The target is the bacterial HTH-type transcriptional repressor AllR.

Target sequence: MDTTLLKGLNVLEAVARSRGARGVSELARELELTKSNVHRTLQTLTAAGYVRPGSAAGTYECTLKLFEMASGVVARIDVRQLADPFMQQLARLTKETIHLAILEGTDVIYLNKIESPQPVRAYSTIGGRAPAHCVASGKALLAWQGEALLQELPARLPSPTLRSIASRDALLEELTRVRRQGFAVNRGEWREGVGGVAAIVFDMHGMPVAAIGMSGPVERLRPASVRKYSQLVMEAALGLSRSLGYSQPGYPPVAAA

Starting nanobody, numbered sequentially along its chain: QVQLVESGGGLVQAGGSLRLSCAASGSIDEPYPMGWYRQAPGKQRELVAAITFMEITLYADSVKGRFTISRGNAKNTVYLQMNSLSVEDTAVYYCAAGEGSFLFFSRRPSLPDYWGQGTQVTVSS

Predicted complex (target, then binder):
Amino acid sequence: MDTTLLKGLNVLEAVARSRGARGVSELARELELTKSNVHRTLQTLTAAGYVRPGSAAGTYECTLKLFEMASGVVARIDVRQLADPFMQQLARLTKETIHLAILEGTDVIYLNKIESPQPVRAYSTIGGRAPAHCVASGKALLAWQGEALLQELPARLPSPTLRSIASRDALLEELTRVRRQGFAVNRGEWREGVGGVAAIVFDMHGMPVAAIGMSGPVERLRPASVRKYSQLVMEAALGLSRSLGYSQPGYPPVAAA
Amino acid sequence: QVQLVESGGGLVQAGGSLRLSCAASGSIDEPYPMGWYRQAPGKQRELVAAITFMEITLYADSVKGRFTISRGNAKNTVYLQMNSLSVEDTAVYYCAAGEGSFLFFSRRPSLPDYWGQGTQVTVSS
């Protein structure tokens, strides 16, 4: 492990998360580093263009270099830009919170959302994370992962609620159902009282790239509503997949076995 | 129970256009995909075009660029605009509706649940 690089990244992240310029002593305490270590790191980050001295002596703040880098990364993610019309249709038809998510490791990351107009609603943050096995978007994404990835999951899984799927074996059974039906359902498995429905998005190669779905209070997810919402999220997922070049006549693709 | 009624068929010269309509009636609690199939004499019924509730479309390769399926926003009506017609388009055209069955492989591909009586389209050379 390159501990010098890791410390540099940790200092940069701490400055980036701040609302204003940060002091050397303050950062040293937060990161459990020496003041000289933090100072040298900030000098290097300044020379690299990531930070600049703030107005108060001994403080530093981020430049726009991080924004420039992130903008290039975001511009290469076609699924986020192409998803917006489908997300807006889902929001209009369901009146629930709509999510676009990707899988990173064993978590989902939310790339975009449209909040429900209803007073009682599900909340999340763009860039927020959730355990994939606890949310509908995550289960939809996991269902199309390779067997090797799924077998490397721990035998016992984190269980934030009593409704969470607590074992790999139970998750594998759920994912088999998800693959067959084309959508996933969450009923209070991440946050008590909150559920959702989501479906998987494929690219032109038939590879899973995202999940699109809705979330809201479980009392609004009665069986008839789940039948309606599952149909709508699968239609949105098919439409978004087609925008990405998915060419099979049906959805999801028939497994190559 | 859903009933489907087609209209707009008829005789047209090659290169001409027709617009078919299909109105669905009855109790529908679920969003239905709807579509058009056709059956030429001595041939099997084949999919021409389909449209989902969210207006995602599918076309047979033989009609791409010539035919356009659309759906009325507030109603269970679909339209098939058929342009640049040729003799090979001569067939009985059937409206169909199903609860996602004809667009979703993993829900077991099947024929649509509901069918109209058909409308004849004849293209003369």

Every structure and outcome here is a computed prediction, not a measurement.

Step 1. Binder Phe104 rests against target Leu238 and Tyr251, while Leu103 grazes target Pro249 and Phe105 grazes Tyr251 and Pro252. What do L103D, F104L and F105P do together?

Result: The variant is inferior by the score, so the starting design remains the baseline. Pro105 meets target Met234, Leu238 and Tyr251, but Asp103 and Leu104 make only glancing contact. Losing both aromatic rings may cost buried surface, though no substitution is isolated.

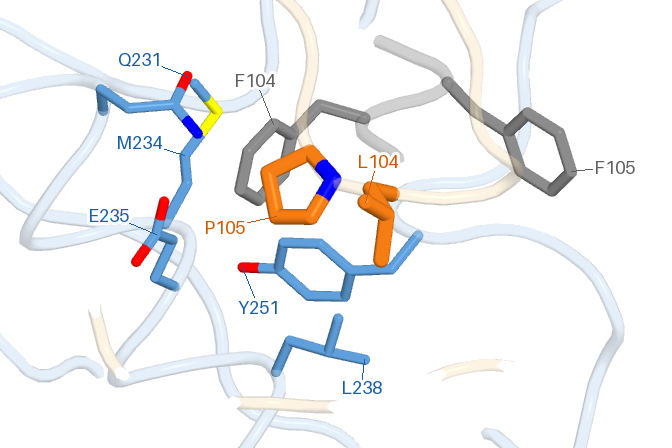
F105P and F104L near target Met234, Leu238 and Tyr251, with the old binder overlaid on the new pose (old side chains gray, new orange, target blue). These views use one predicted model apiece and draw its polar contacts as dashes; a bond that most other predictions lack is treated as absent in the text.

Step 2. What happens with F104L alone, which removes the ring lying against target Leu238 and Tyr251?

Result: This design is predicted to bind more tightly and becomes the baseline. Binder Leu104 and Ser106 form backbone-to-backbone hydrogen bonds with target Tyr251. Ser106 also bonds to the backbone of target Pro252, and binder Phe105 settles onto Leu238. The smaller side chain probably lets CDR3 align with this target loop.

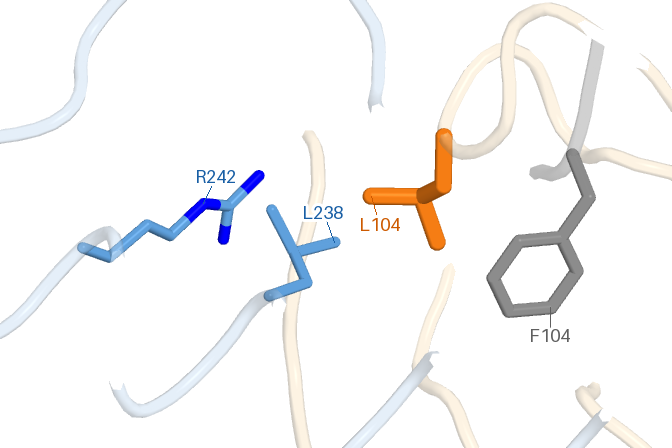
F104L near target Leu238 and Arg242, with the old binder overlaid on the new pose.

Step 3. Binder Tyr32 and Phe102 have no lasting target contact, and Leu103 only brushes target Gly250. How do Y32F, F102P and L103R fare?

Result: Predicted binding is weaker than the baseline's. Of the new residues, only Arg103 reaches the target, skimming Tyr251. Binder Leu104 gains contact with target Leu238, but Phe105 leaves Tyr251, Ser106 loses its bond to Pro252, and Arg107 leaves Arg180. The substitutions may reshape CDR3 indirectly.

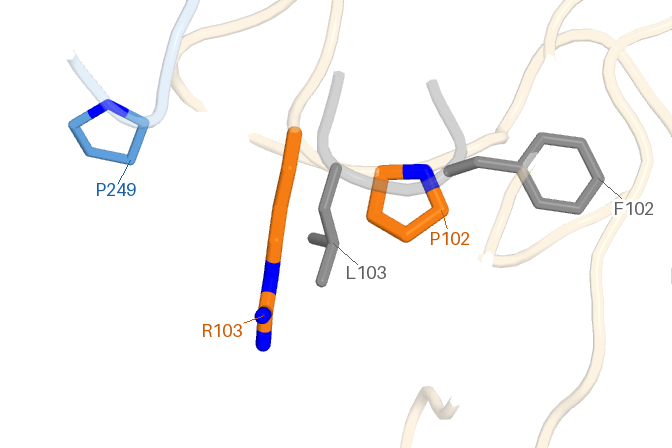
L103R and F102P near target Pro249.

Step 4. Binder Pro31 touches target Lys228 and Leu232, and Ile56 lies on Leu238, Gly239 and Arg242. Binder Met54 nestles among target Gln89, Leu90, Leu232, Glu235 and Ala236, its backbone hydrogen-bonded to Glu235. What follows from P31L, M54L and I56T?

Result: The combination is far inferior by the score and cannot be placed reliably on the target. With three helix-facing residues changed at once, the cause is unresolved.

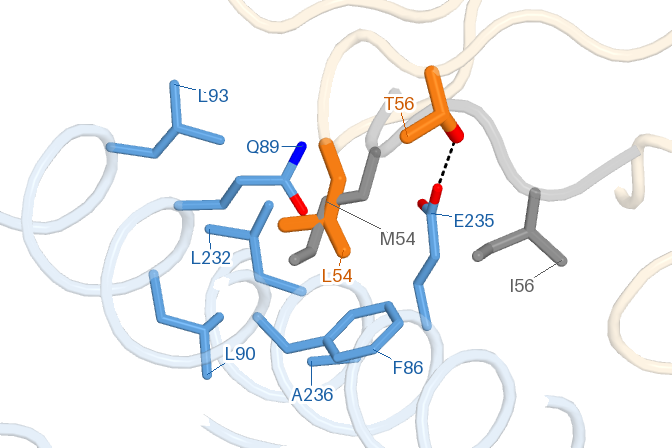
M54L and I56T near target Phe86, Gln89, Leu232 and Glu235.

Step 5. In CDR2, Ile56 covers target Leu238, Gly239 and Arg242. What does I56Q do?

Result: The variant is predicted to bind much more weakly, and its pose is uncertain. This patch probably prefers a branched hydrocarbon to a flexible amide, which is costly to bury without hydrogen-bond partners.

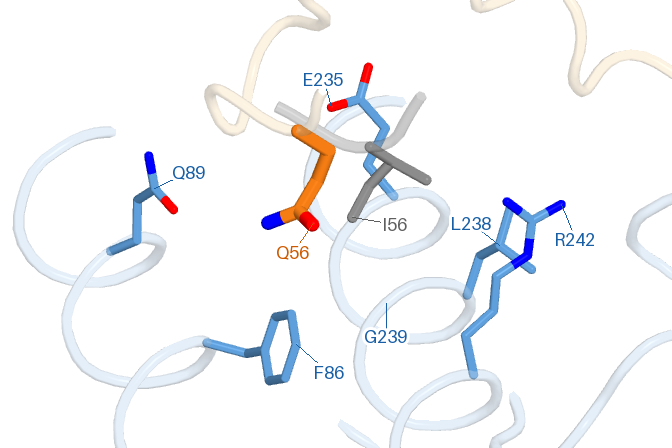
I56Q near target Leu238, Gly239 and Arg242.

Step 6. Binder Pro31 meets target Lys228 and Leu232, and Thr52 touches and hydrogen-bonds to Glu235. Binder Arg107 lies along target Arg180 and Gln181, bonding to the Arg180 backbone. How do P31V, T52H and R107G compare with the baseline?

Result: Together they are inferior by the score. Val31 contacts target Leu93 and Lys228, His52 touches Glu235 without the hydrogen bond, and Gly107 hardly reaches its former partners. The lost bonds may outweigh a new salt bridge from binder Asp29 to target Lys228 and extra packing by binder Phe53.

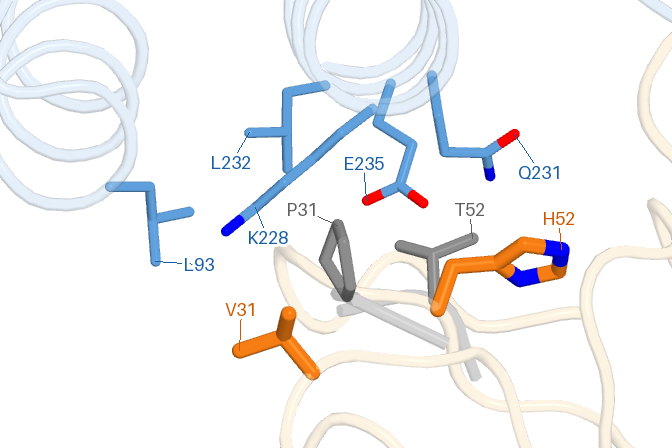
P31V and T52H near target Leu93, Lys228 and Glu235.

Step 7. Binder Met54 fills the space between target Gln89 and Leu90 on one helix and Leu232, Glu235 and Ala236 on another. What is the effect of M54T?

Result: Binding is predicted to weaken. Thr54 keeps the backbone bond to Glu235 and adds a side-chain bond, but packs only against Gln89. The extra hydrogen bond apparently cannot replace the lost hydrophobic contact.

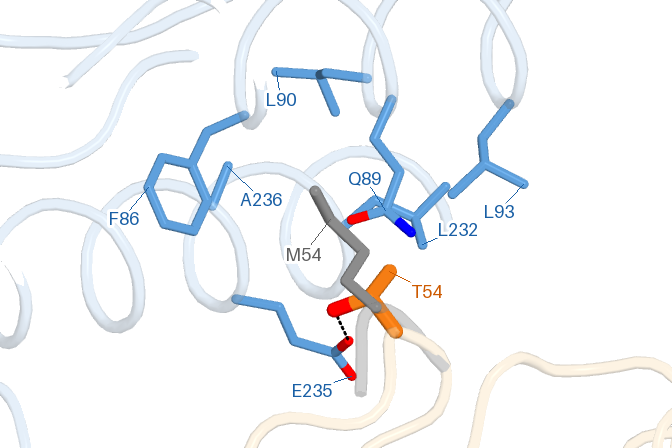
M54T among target Gln89, Leu90, Leu232, Glu235 and Ala236.

Step 8. Pro33, in CDR1, lightly touches target Gln231 and Glu235. How does P33L fare?

Result: By the score, it is far inferior. Leu33 has no stable target contact, and binder Ser106 loses its bonds to target Tyr251 and Pro252. Proline's rigidity may help position the neighbouring loops.

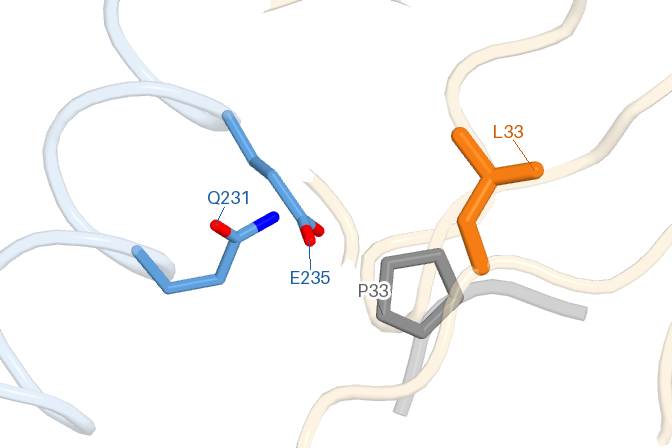
P33L near target Gln231 and Glu235.

Step 9. Binder Phe53 leans on target Leu93, and its backbone bonds to Glu235. What does F53N change?

Result: The design is predicted to bind far more weakly. The binder shifts, the Asn53 backbone bonds to target Gln89, and binder Pro31 leaves Lys228 and Leu232. The ring's hydrophobic contact likely helps fix the pose.

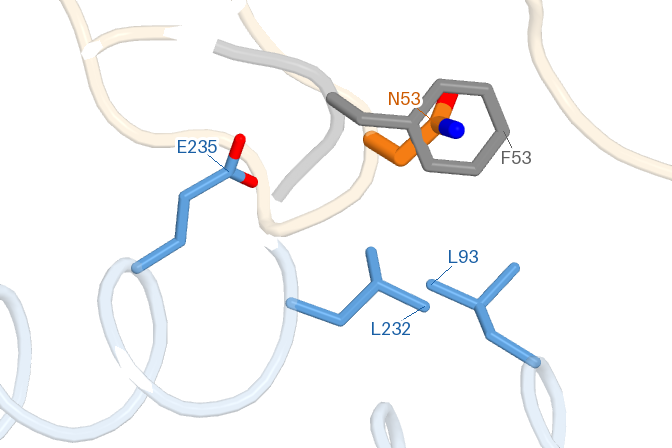
F53N near target Leu93, Leu232 and Glu235.

Step 10. Binder Pro31 contacts target Lys228 and Leu232, Phe53 contacts Leu93 and Glu235, and Ser106 bonds to the backbone of Tyr251 and Pro252. What comes of P31E, F53W and S106L?

Result: The variant is far inferior by the score, with no dependable pose. A charge beside Leu232, a larger ring and a missing hydroxyl could each contribute.

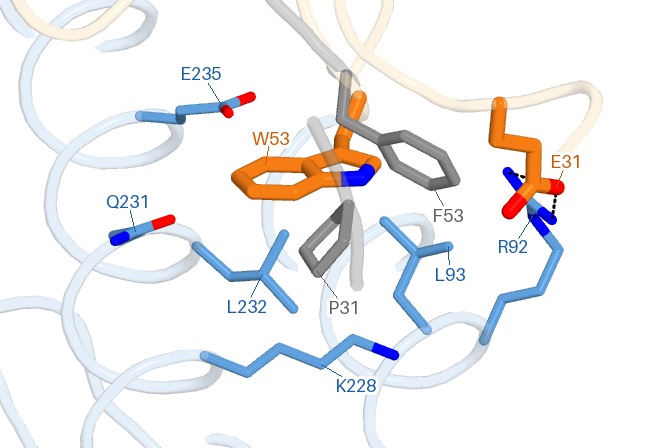
F53W and P31E near target Leu93, Lys228 and Leu232.

Step 11. Binder Thr52 sits against target Glu235 and hydrogen-bonds to it. What does T52R do?

Result: The modelled binding is weaker. Arg52 forms a salt bridge with Glu235, but the pose moves: binder Phe53 loses its backbone bond to that glutamate, and Pro31 trades target Lys228 and Leu232 for Gln89. Arginine is probably too long for the baseline arrangement.

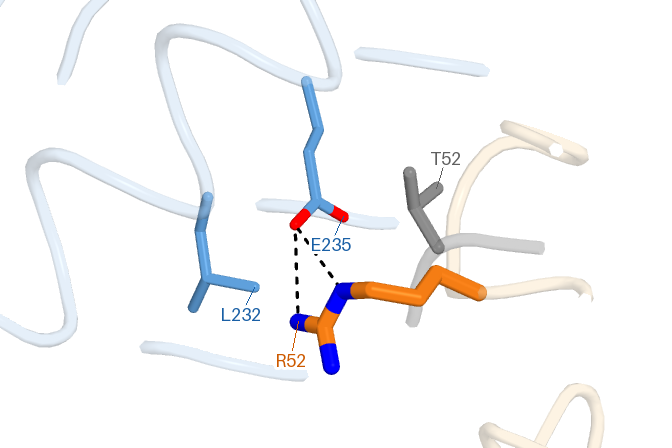
T52R near target Leu232 and Glu235.

Step 12. Binder Phe53 rests on target Leu93, Phe105 spans Met234, Glu235, Leu238 and Tyr251, and Arg107 meets Arg180 and Gln181. How do F53K, F105L and R107W perform?

Result: Much weaker binding is predicted. In a displaced pose, Lys53 touches target Leu232, while Leu105 and Trp107 find no consistent partner. Removing both phenylalanines plausibly matters, but the effects cannot be separated.

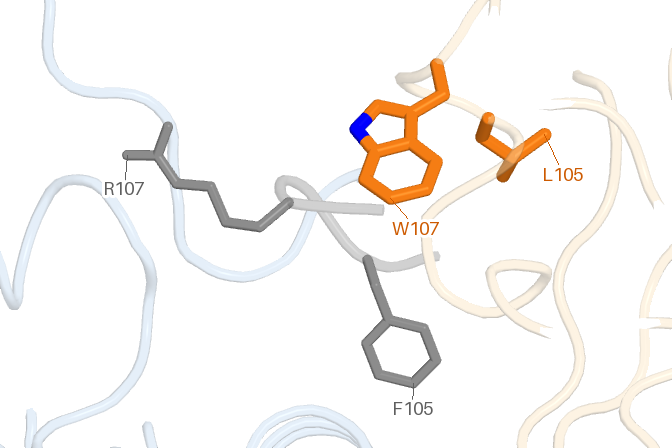
R107W and F105L, with the old binder overlaid on the new pose and no target residues drawn.

Step 13. Target Gln89, Leu90, Leu232, Glu235 and Ala236 surround binder Met54. What happens with M54E?

Result: It is far inferior by the score, and no trustworthy pose emerges. Burying a negative charge among leucines and next to Glu235 is likely unfavorable.

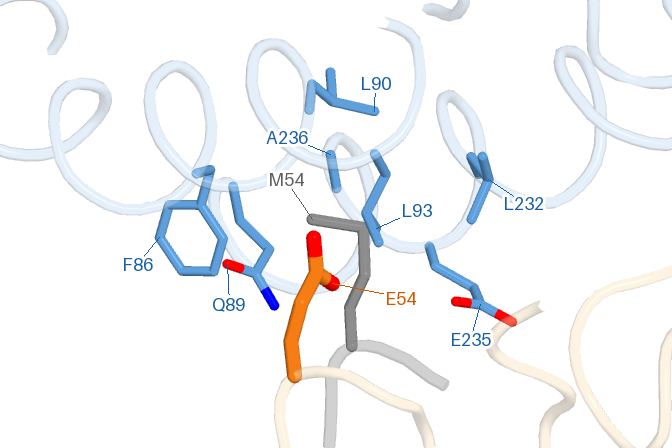
M54E with target Leu90, Leu232, Glu235 and Ala236.

Step 14. Binder Phe105 bridges target Met234, Glu235 and Leu238 on the helix and Tyr251 in the loop. What is the effect of F105T?

Result: The variant is predicted to bind more weakly. Thr105 packs only against Tyr251 and Pro252, and binder Leu104 and Ser106 lose their backbone pairing with Tyr251. The large ring seems to support the helix and loop contacts together.

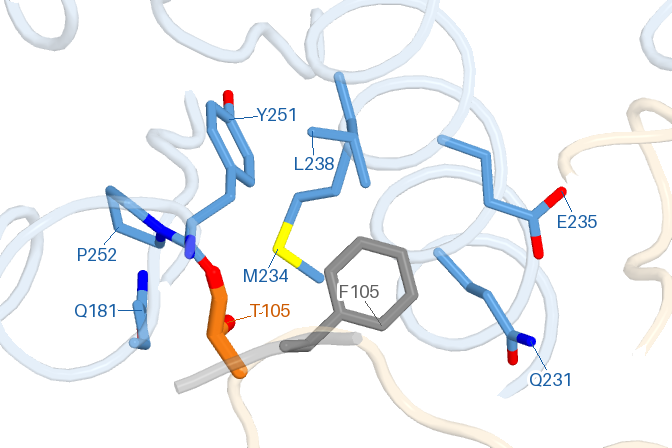
F105T near target Met234, Leu238, Tyr251 and Pro252.

Step 15. Binder Thr52 both touches and hydrogen-bonds to target Glu235. How does T52S, which removes a methyl group, compare?

Result: The substitution is far inferior by the score. Ser52 keeps both interactions, so local contacts do not explain the drop. Farther away, binder Pro31 leaves target Lys228 and Ser106 loses its bonds to Tyr251 and Pro252, suggesting that threonine's branched shape helps organize the loops.

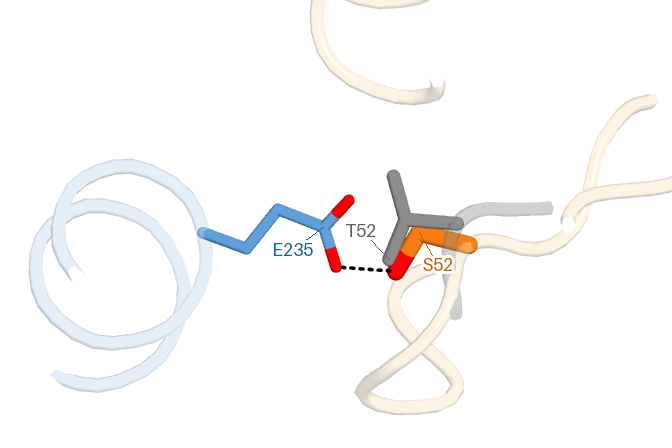
T52S beside target Glu235.

Step 16. Binder Met54 contacts target Gln89, Leu90, Leu232, Glu235 and Ala236. In CDR3, Ser101 has no regular partner and Leu103 skims target Gly250. What do M54L, S101G and L103R do?

Result: This design is far superior by the score and becomes the baseline. Leu54 retains methionine's contacts except Leu90 and adds a backbone hydrogen bond to Gln89. Binder Pro31 gains target Gln231, Phe53 gains Leu232, and Ile56 gains Phe86, while Gly101 and Arg103 remain peripheral. Leucine may seat CDR2 more snugly, but no substitution can take sole credit: M54L and L103R each appear earlier in an inferior combination.

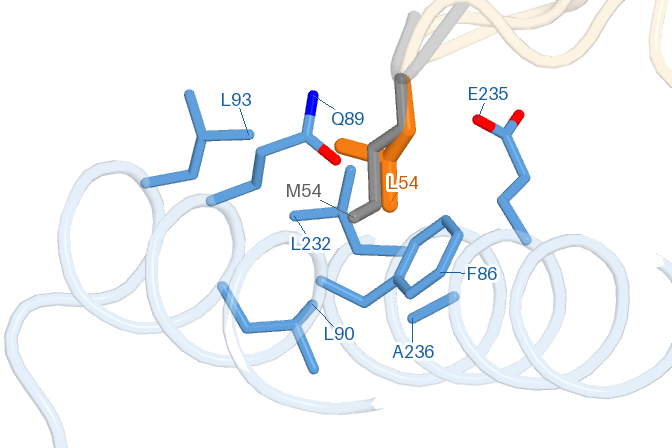
M54L among target Phe86, Gln89, Leu232, Glu235 and Ala236.

The best design overall carries F104L from step 2 and M54L, S101G and L103R from step 16. It is predicted to bind far more tightly than the starting nanobody.

Final sequence: QVQLVESGGGLVQAGGSLRLSCAASGSIDEPYPMGWYRQAPGKQRELVAAITFLEITLYADSVKGRFTISRGNAKNTVYLQMNSLSVEDTAVYYCAAGEGGFRLFSRRPSLPDYWGQGTQVTVSS

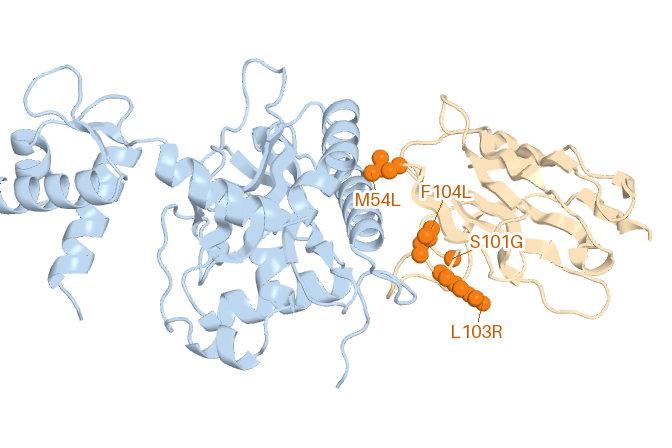
The final complex, with the target pale blue, the binder pale orange and side chains that differ from the start as orange spheres.

Against AllR, the predictions favor a hydrophobic CDR2 that also hydrogen-bonds to target Glu235. That means threonine at binder position 52, phenylalanine at 53, a nonpolar residue such as leucine or methionine at 54, and isoleucine at 56. In CDR1, they favor keeping Pro31 against the target helix and Pro33 nearby, although the latter makes little contact.

In CDR3, they favor leucine over phenylalanine at 104, an aromatic ring at 105, and Ser106 bonded to the backbone of target Tyr251 and Pro252, with binder Arg107 reaching target Arg180. They disfavor polar or charged replacements in the hydrophobic patch, either enlarging or trimming binder Thr52, and gaining a salt bridge or hydrogen bond at the expense of the surrounding fit.